User: The target is a ParB/Srx family N-terminal domain-containing protein from Vibrio, possibly just one domain of it, and the binder is a nanobody.

Target: MQNHLIITDQERSDDVEIISVDKLREFYNPFSAWFELMGSPITKEEVFACIEAGEAELVFTELFTQADKFTEEQANKARKNHIKKIAYFVVNGFRDPIDVECLDSDDFRINDGNHRLCAAIILGYTHIKAYLGGFLDCAYEAELLTES

Starting nanobody: QVQLVESGGGLVQAGGSLRLSCAVSGRSVSTLHMGWFRQAPGKEREFVAGINTAVDTTYVADSAKGRFTISRDNAKNSVYLQMDSLKPEDTALYYCAAVLAVKHLNVRNEGVYLYWGQGTQVTVSS

Structure prediction before any mutation:
């Protein structure tokens, strides 16, 4: 049980961690975060096409649930809105840490910041700011965090 | 459609010089970040030099500092790599790469580039 200790103060530590993008990508692909609605990963080519068209925009993006029944037209609009939001962060940058839940040493989920993580990857960042929840020793085992 | 064509490679003696050219078509080079990468046999491709066009700044890998210079000619829509004091370790296939010039992009990271040339061979004999 305690191999994945729940630290009593884990929720909302004020400490921002700097985590490896490349190591996180070994276990999680943010371009596929909306796969169930859209049927395929978002590509960086689509994001750059959006930027070139001048359509980068911080827009509302639909959250998926299994119960949501999107038409093909609604799914295409949702895909476009996700691309616009990623493109917005590529063009403008971002400062807010992402929110990562460490479920196991090979199982990580993004509670918030999928668009920002996509943008970080497109921009070629090696590290990203994050709040970490869940089993923090799993982040060290996965090398998301390292002792300097 | 953006296309990149490298030229200027060849065989040169150690201590010699070469100038590589990358001709860009389909888009103005002034709208692109540009990079030079190289790959020796059996090795990973590595960054050599780059231009962040959005901030008009050049970068050169540590292994090439003081010996290699990257430059851009907007009128000829071309990018150049001047390579001086060449060493046998510089032997590699040299690639030109490009991507839309967004401000915050890390031009040293090969994964950010969308367009690649076919490469030009540089061979430095001892």
């Amino acid at each position: 049980m305690q191999n994945h200790l729940i630290i009593t103060d884990q929720e909302r530590s004020d400490d921002v961690e700097i985590i490896s993008v490349d190591k996180l990508r070994e276990f999680y692909n943010p371009f596929s975060a909306w796969f169930e609605l859209m049927g395929s990963p978002i590509t960086k080519e689509e994001v750059f096409a959006c930027i070139e068209a001048g359509e980068a925009e911080l827009v509302f993006t639909e959250l998926f649930t299994q119960a949501d029944k999107f038409t093909e037209e609604q799914a295409n609009k949702a895909r476009k809105n996700h691309i616009k939001k990623i493109a917005y962060f590529v063009v403008n940058g971002f400062r807010d840490p992402i929110d990562v839940e460490c479920l196991d040493s090979d199982d990580f989920r993004i509670n918030d910041g999928n668009h920002r993580l996509c943008a970080a990857i497109i921009l070629g960042y090696t590290h990203i700011k994050a709040y970490l929840g869940g089993f923090l020793d799993c982040a060290y085992e996965a090398e998301l965090l390292t002792e300097s | 459609q953006v296309q990149l064509v490298e030229s200027g490679g060849g065989l040169v003696q150690a201590g010699g010089s070469l100038r590589l050219s990358c001709a860009v078509s389909g888009r103005s080079v002034s709208t692109l970040h540009m990079g030079w990468f190289r790959q020796a046999p059996g090795k990973e491709r590595e960054f050599v030099a780059g231009i962040n066009t959005a901030v008009d700044t050049t970068y050169v890998a540590d292994s090439a500092k003081g010996r290699f210079t990257i430059s851009r000619d907007n009128a000829k829509n071309s990018v150049y790599l001047q390579m001086d004091s060449l060493k046998p370790e510089d032997t590699a296939l040299y690639y030109c790469a490009a991507v839309l010039a967004v401000k915050h992009l890390n031009v040293r990271n090969e994964g950010v580039y969308l367009y690649w040339g076919q490469g030009t061979q540089v061979t430095v004999s001892s």

Where do they meet?

Model: The site includes the target's helical residues Lys44, Glu45, Phe48, Ile51, Glu52, Val90 and Leu123, plus Gly124 in a loop. The nanobody engages it mostly through CDR3, with one salt bridge from CDR1. Numbering runs sequentially along each chain, without an antibody scheme. All structures and binding effects here are computed, and none is measured.

User: Each round makes a replacement in the parent sequence, the best nanobody so far. Does His104Leu weaken the interaction?

Model: Yes, the predicted interaction is far weaker. His104 in CDR3 rests against the target's Leu123. Leucine could in principle suit that hydrophobic neighbor, but the variant has no reliable pose, so its contacts cannot explain the loss in this parent sequence.

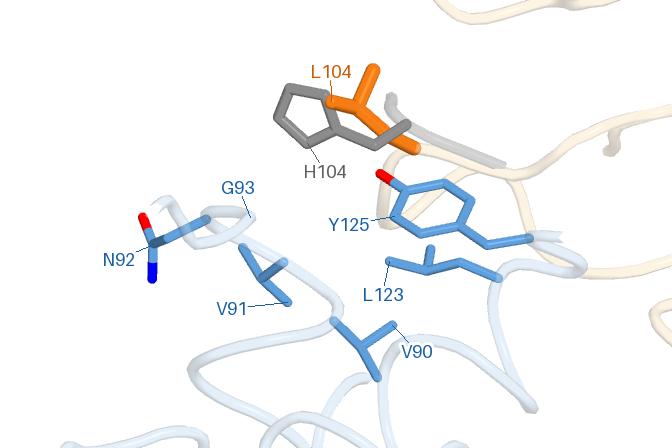
His104Leu overlaid on the parent's pose near target Asn92 and Leu123, with the old side chain gray, the new one orange and target residues blue. Each close-up shows one of several predicted models, with close polar atoms joined by dashes; only those that persist from model to model count as bonds in the text.

User: Is the Leu105Asp variant worse at binding than the parent sequence?

Model: Yes, it is predicted to be far worse. The binder's Leu105 also lies against target Leu123, and with aspartate no convincing complex emerges. A charge probably pays a heavy price for shedding water beside a nonpolar side chain.

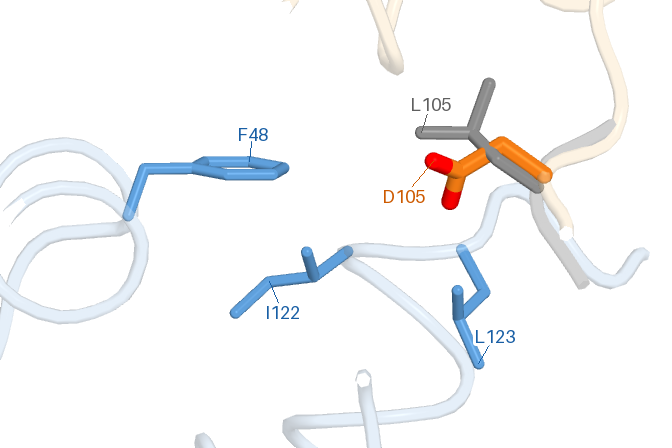
Leu105Asp overlaid on the parent's pose, with target Phe48, Ile122 and Leu123.

User: Does Leu105Ser sacrifice binding strength?

Model: Yes, much of the predicted strength goes, along with any dependable pose. Serine is neutral, so charge alone cannot account for the trouble at this position. Both replacements remove the hydrophobic bulk that meets target Leu123.

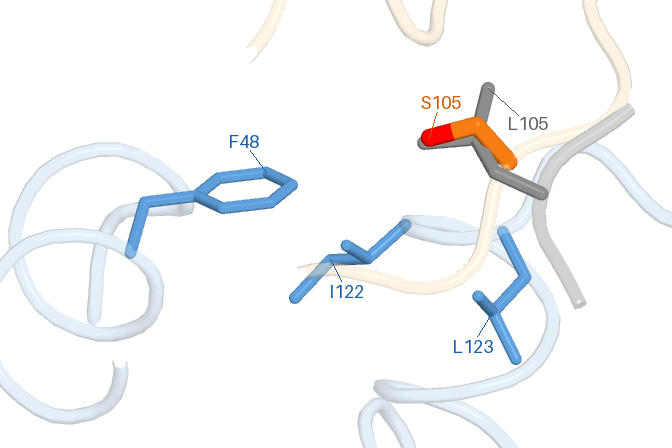
Leu105Ser overlaid on the parent's pose, with target Phe48, Ile122 and Leu123.

User: Should Gly111Trp be considered a downgrade?

Model: No, it is a lateral move in the predictions, and the parent sequence stays. This CDR3 position keeps its backbone hydrogen bond to target Lys44, while the new ring leans on target Lys44 and Ile121. The binder's Tyr113 also gains a backbone hydrogen bond to Lys44. There seems to be room here, but filling it brings no clear benefit.

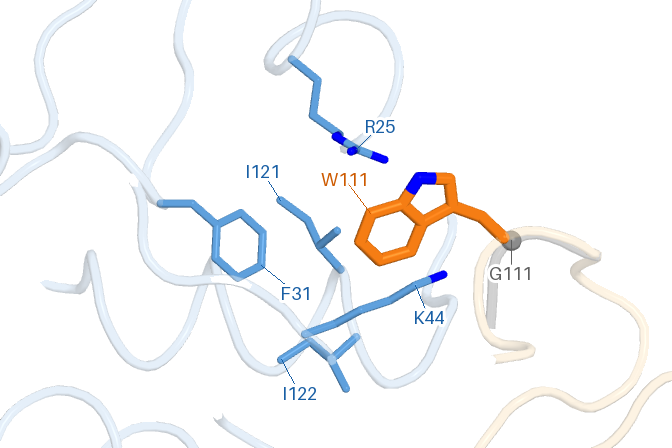
Gly111Trp with nearby target residues, including Arg25, Lys44 and Ile121.

User: Does Asn106Gly weaken the interaction?

Model: Yes, the modelled interaction weakens sharply, and the pose becomes uncertain. Asn106 in CDR3 makes a backbone-to-backbone hydrogen bond with target Leu123, and both touches Gly124 and hydrogen-bonds to its backbone. Glycine removes the side-chain amide and adds flexibility, which probably loosens this anchor.

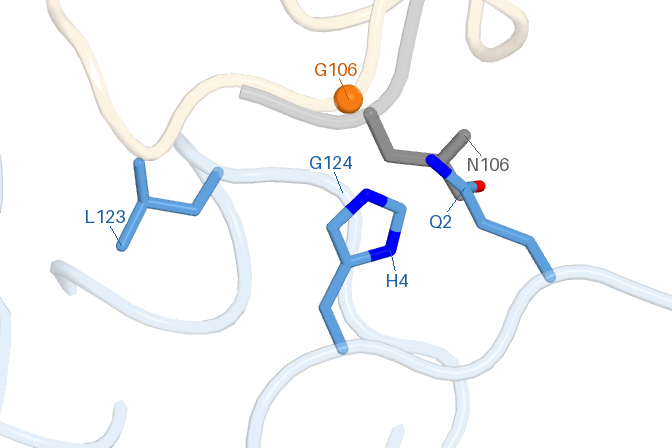
Asn106Gly with target Gln2, His4, Leu123 and Gly124.

User: Is Val107Ile worse at binding than the parent sequence?

Model: Yes, the prediction is worse. Neither residue has a lasting contact with the target from this CDR3 position, but the binder's Val102 loses its contact with target Ile51. The extra carbon may nudge the loop's shape.

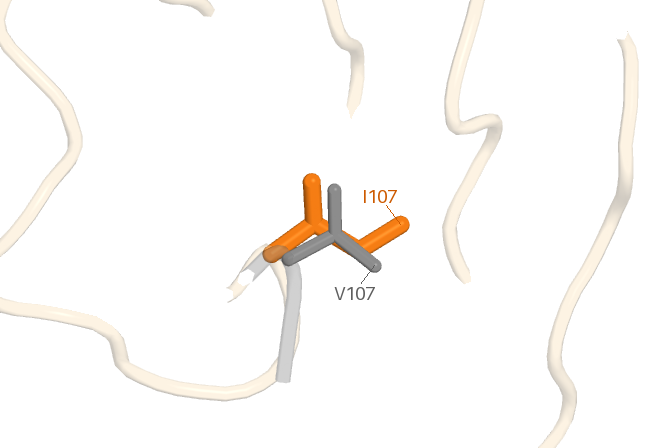
Val107Ile, with no target residue close enough to draw.

User: Does Tyr113Gln sacrifice binding strength?

Model: Yes, predicted strength falls steeply, and the variant cannot be placed with confidence. Tyr113 in CDR3 only grazes target Lys44, too little to explain the drop. Its aromatic ring may support the loop in a way glutamine cannot.

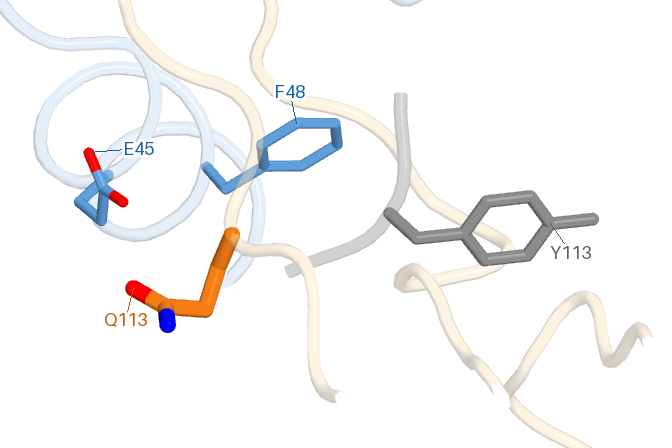
Tyr113Gln overlaid on the parent's pose, with target Glu45 and Phe48.

User: Would Val112His count as a downgrade?

Model: Yes, a large predicted downgrade, with no trustworthy pose. Val112 in CDR3 brushes the target's Lys44, Ile122, Leu123 and Gly124. Light contact with so many neighbors suggests a confined space, which a histidine ring may overfill.

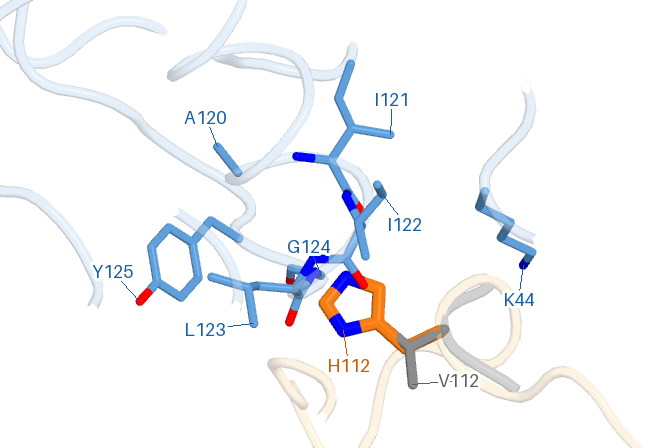
Val112His overlaid on the parent's pose, with target residues including Lys44, Ile122, Leu123 and Gly124.

User: Does Leu105Val weaken the interaction?

Model: Yes, it is computed to be much weaker, and no firm pose results. Valine is hydrophobic, but shorter than leucine and branched closer to the backbone. Taken with aspartate and serine, this suggests that meeting target Leu123 takes leucine's reach and shape as well as its nonpolar character.

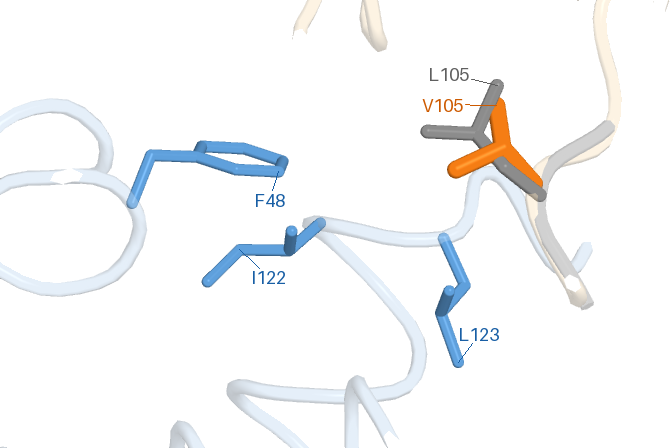
Leu105Val with target Phe48, Ile122 and Leu123.

User: Is Leu100Glu worse at binding than the parent sequence?

Model: Yes, far worse by prediction, with no settled pose. Leu100 in CDR3 covers the target's Phe48 and Ile51. Glutamate would bring a negative charge onto that oily patch and close to target Glu52, both probably unfavorable.

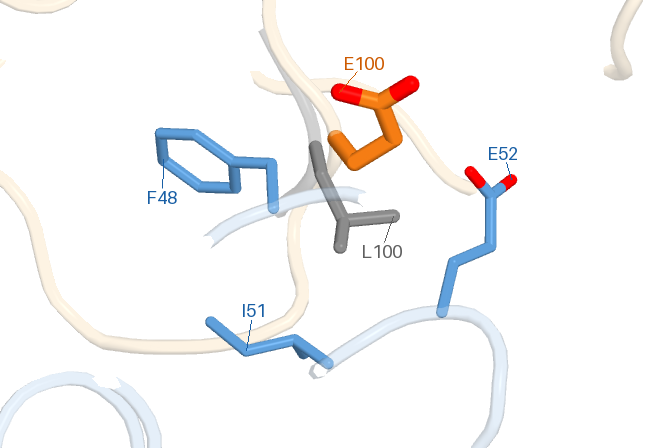
Leu100Glu overlaid on the parent's pose, with target Phe48, Ile51 and Glu52.

User: Does Gly111Glu sacrifice binding strength?

Model: No, predicted strength improves, and this variant becomes the parent sequence. Glu111 retains the backbone hydrogen bond to target Lys44 and adds a salt bridge with target Arg25. The binder's Tyr113 gains a backbone hydrogen bond to Lys44 too, but it also does so with tryptophan at 111, without benefit. The charge pair is therefore the likelier cause.

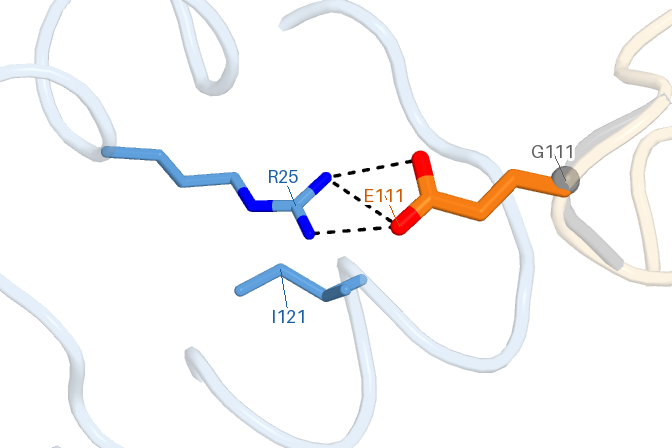
Gly111Glu with target Arg25 and Ile121.

User: Is His33Asn a downgrade from this parent sequence?

Model: No, it is a predicted upgrade, and it is carried forward. Position 33 in CDR1 has no persistent target contact before or after. The binder even loses two contacts with target Lys44: the Tyr113 hydrogen bond and the packing from Leu114. The contacts do not explain the gain, though a smaller residue might let CDR3 settle differently.

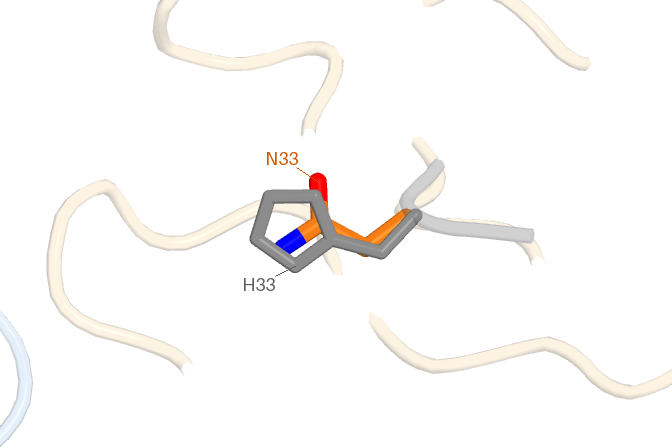
His33Asn, with no target residue near enough to show.

User: With Glu111 and Asn33 in place, does His104Leu weaken the interaction?

Model: No, the predicted interaction tightens, and Leu104 joins the parent sequence. By now His104 touches target Asn92, Gly93 and Leu123 and hydrogen-bonds to the Asn92 backbone. Leucine keeps only the packing against Asn92 and Leu123, perhaps with a better nonpolar fit. Since the same replacement fares so poorly in the starting nanobody, its value appears to depend on one or both of the intervening changes.

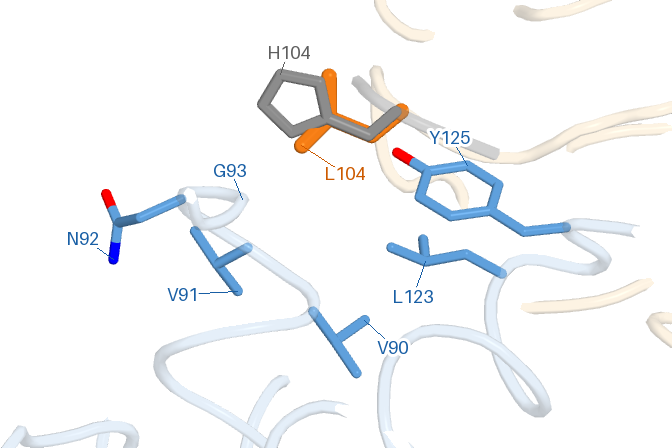
His104Leu with target residues including Asn92, Gly93 and Leu123.

User: Is Leu114Arg worse at binding than the parent sequence?

Model: Yes, it is modelled as far worse. Leu114 in CDR3 sits against target Glu45 and Phe48, whereas arginine only skims them and forms no salt bridge with Glu45. The binder's Leu105 also loses target Leu123, and its Glu111 loses the hydrogen bond to target Lys44. Giving up the hydrophobic contact seems to unsettle much of the loop.

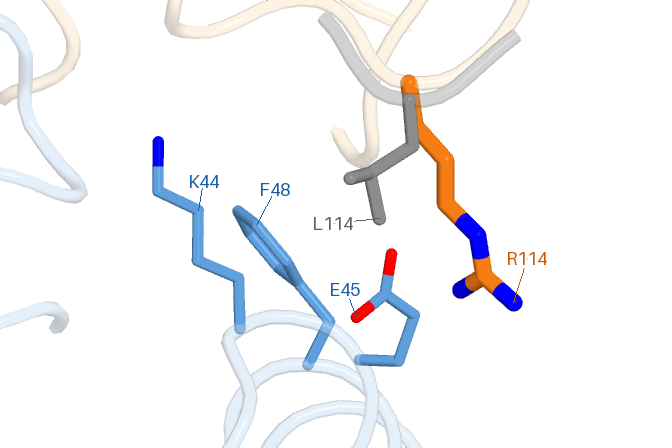
Leu114Arg with target Lys44, Glu45 and Phe48.

User: Does Leu114Ile sacrifice binding strength?

Model: No, predicted strength is preserved, and the parent sequence keeps leucine. Isoleucine holds on to target Glu45 and Phe48 and adds Lys44. The binder's Asn106 now touches target Tyr125, and its Tyr113 regains the backbone hydrogen bond to Lys44, without a net gain. Either branched hydrophobic residue appears to serve.

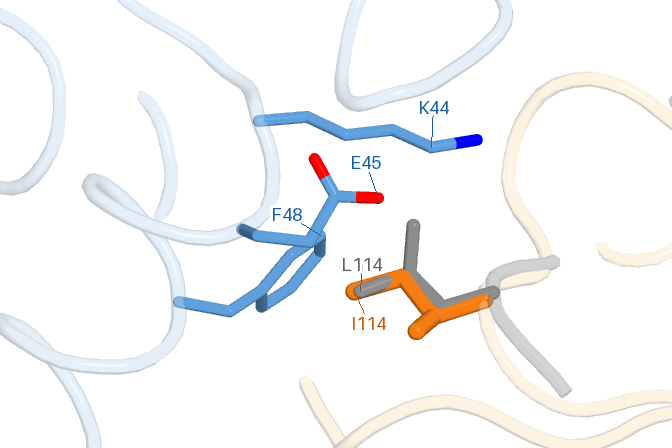
Leu114Ile with target Lys44, Glu45 and Phe48.

User: Should Val112Leu be considered a downgrade?

Model: Yes, a severe one in the predictions, leaving no credible pose. In this parent sequence the binder's Val112 lightly contacts target Ile122, Leu123 and Gly124. Leucine is nonpolar yet fares as poorly as histidine, which points to size or shape as the constraint.

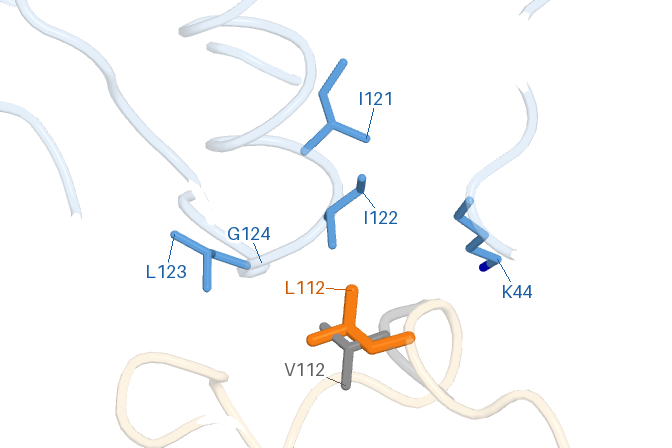
Val112Leu with target residues including Ile122, Leu123 and Gly124.

User: Does Leu104Phe weaken the interaction?

Model: Yes, it is predicted to weaken, so leucine stays. Phenylalanine keeps the contacts with target Asn92 and Leu123, adds Val91 and Gly93, and makes a backbone hydrogen bond to target Tyr125. The binder's Leu114 also picks up target Lys44. These additions do not explain a loss. In this background, the rings of histidine and phenylalanine may simply fit less comfortably than leucine.

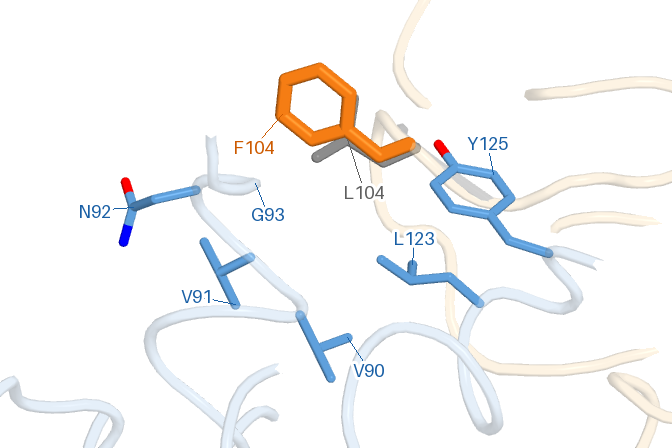
Leu104Phe with target residues including Val91, Asn92, Gly93, Leu123 and Tyr125.

User: Is Arg27Gly worse at binding than the parent sequence?

Model: No, they are comparable in the predictions, and the parent sequence is unchanged. Arg27 in CDR1 forms a salt bridge with target Glu52, while glycine makes no stable contact. The bridge seems to contribute little, as often happens when water competes for both charges.

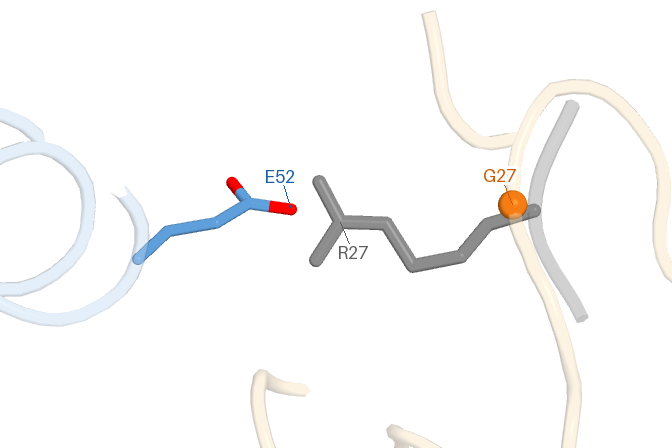
Arg27Gly with target Glu52.

User: Which design is best overall?

Model: It is the nanobody with His33Asn + His104Leu + Gly111Glu, which is predicted to bind far better than the starting one and has a confidently modelled interface.

Final nanobody: QVQLVESGGGLVQAGGSLRLSCAVSGRSVSTLNMGWFRQAPGKEREFVAGINTAVDTTYVADSAKGRFTISRDNAKNSVYLQMDSLKPEDTALYYCAAVLAVKLLNVRNEEVYLYWGQGTQVTVSS

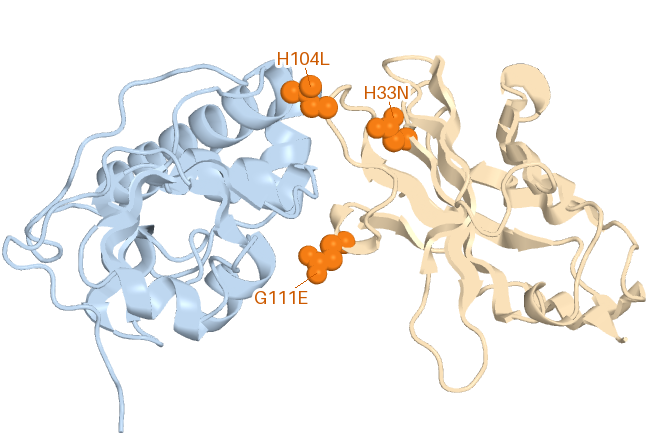
The whole final complex, with the target pale blue, the binder pale orange and the side chains that differ from the start as orange spheres.

User: What does this target want from a binder?

Model: The predictions favor a CDR3 that covers two hydrophobic patches. Around target Phe48 and Ile51, the binder presents Val99, Leu100, Val102 and Leu114, with isoleucine equally acceptable at 114. At target Leu123, they favor Leu105 and, once Glu111 and Asn33 are present, Leu104.

Polar contacts frame these patches. The binder's Asn106 and Asn109 hydrogen-bond to the backbone of target Gly124, although only Asn106 is probed by a replacement. An acidic residue at binder position 111 pairs with target Arg25, whereas the bridge from binder Arg27 to target Glu52 looks dispensable. The predictions also favor the binder's Asn33, Val107, Val112 and Tyr113, despite little or no direct contact.

They disfavor glutamate at binder position 100, arginine at 114, shorter or polar residues at 105, glycine at 106, phenylalanine at 104 and larger side chains at 107 or 112. Extra contacts alone do not reliably improve predicted binding, and a replacement's effect can reverse as the rest of the nanobody changes.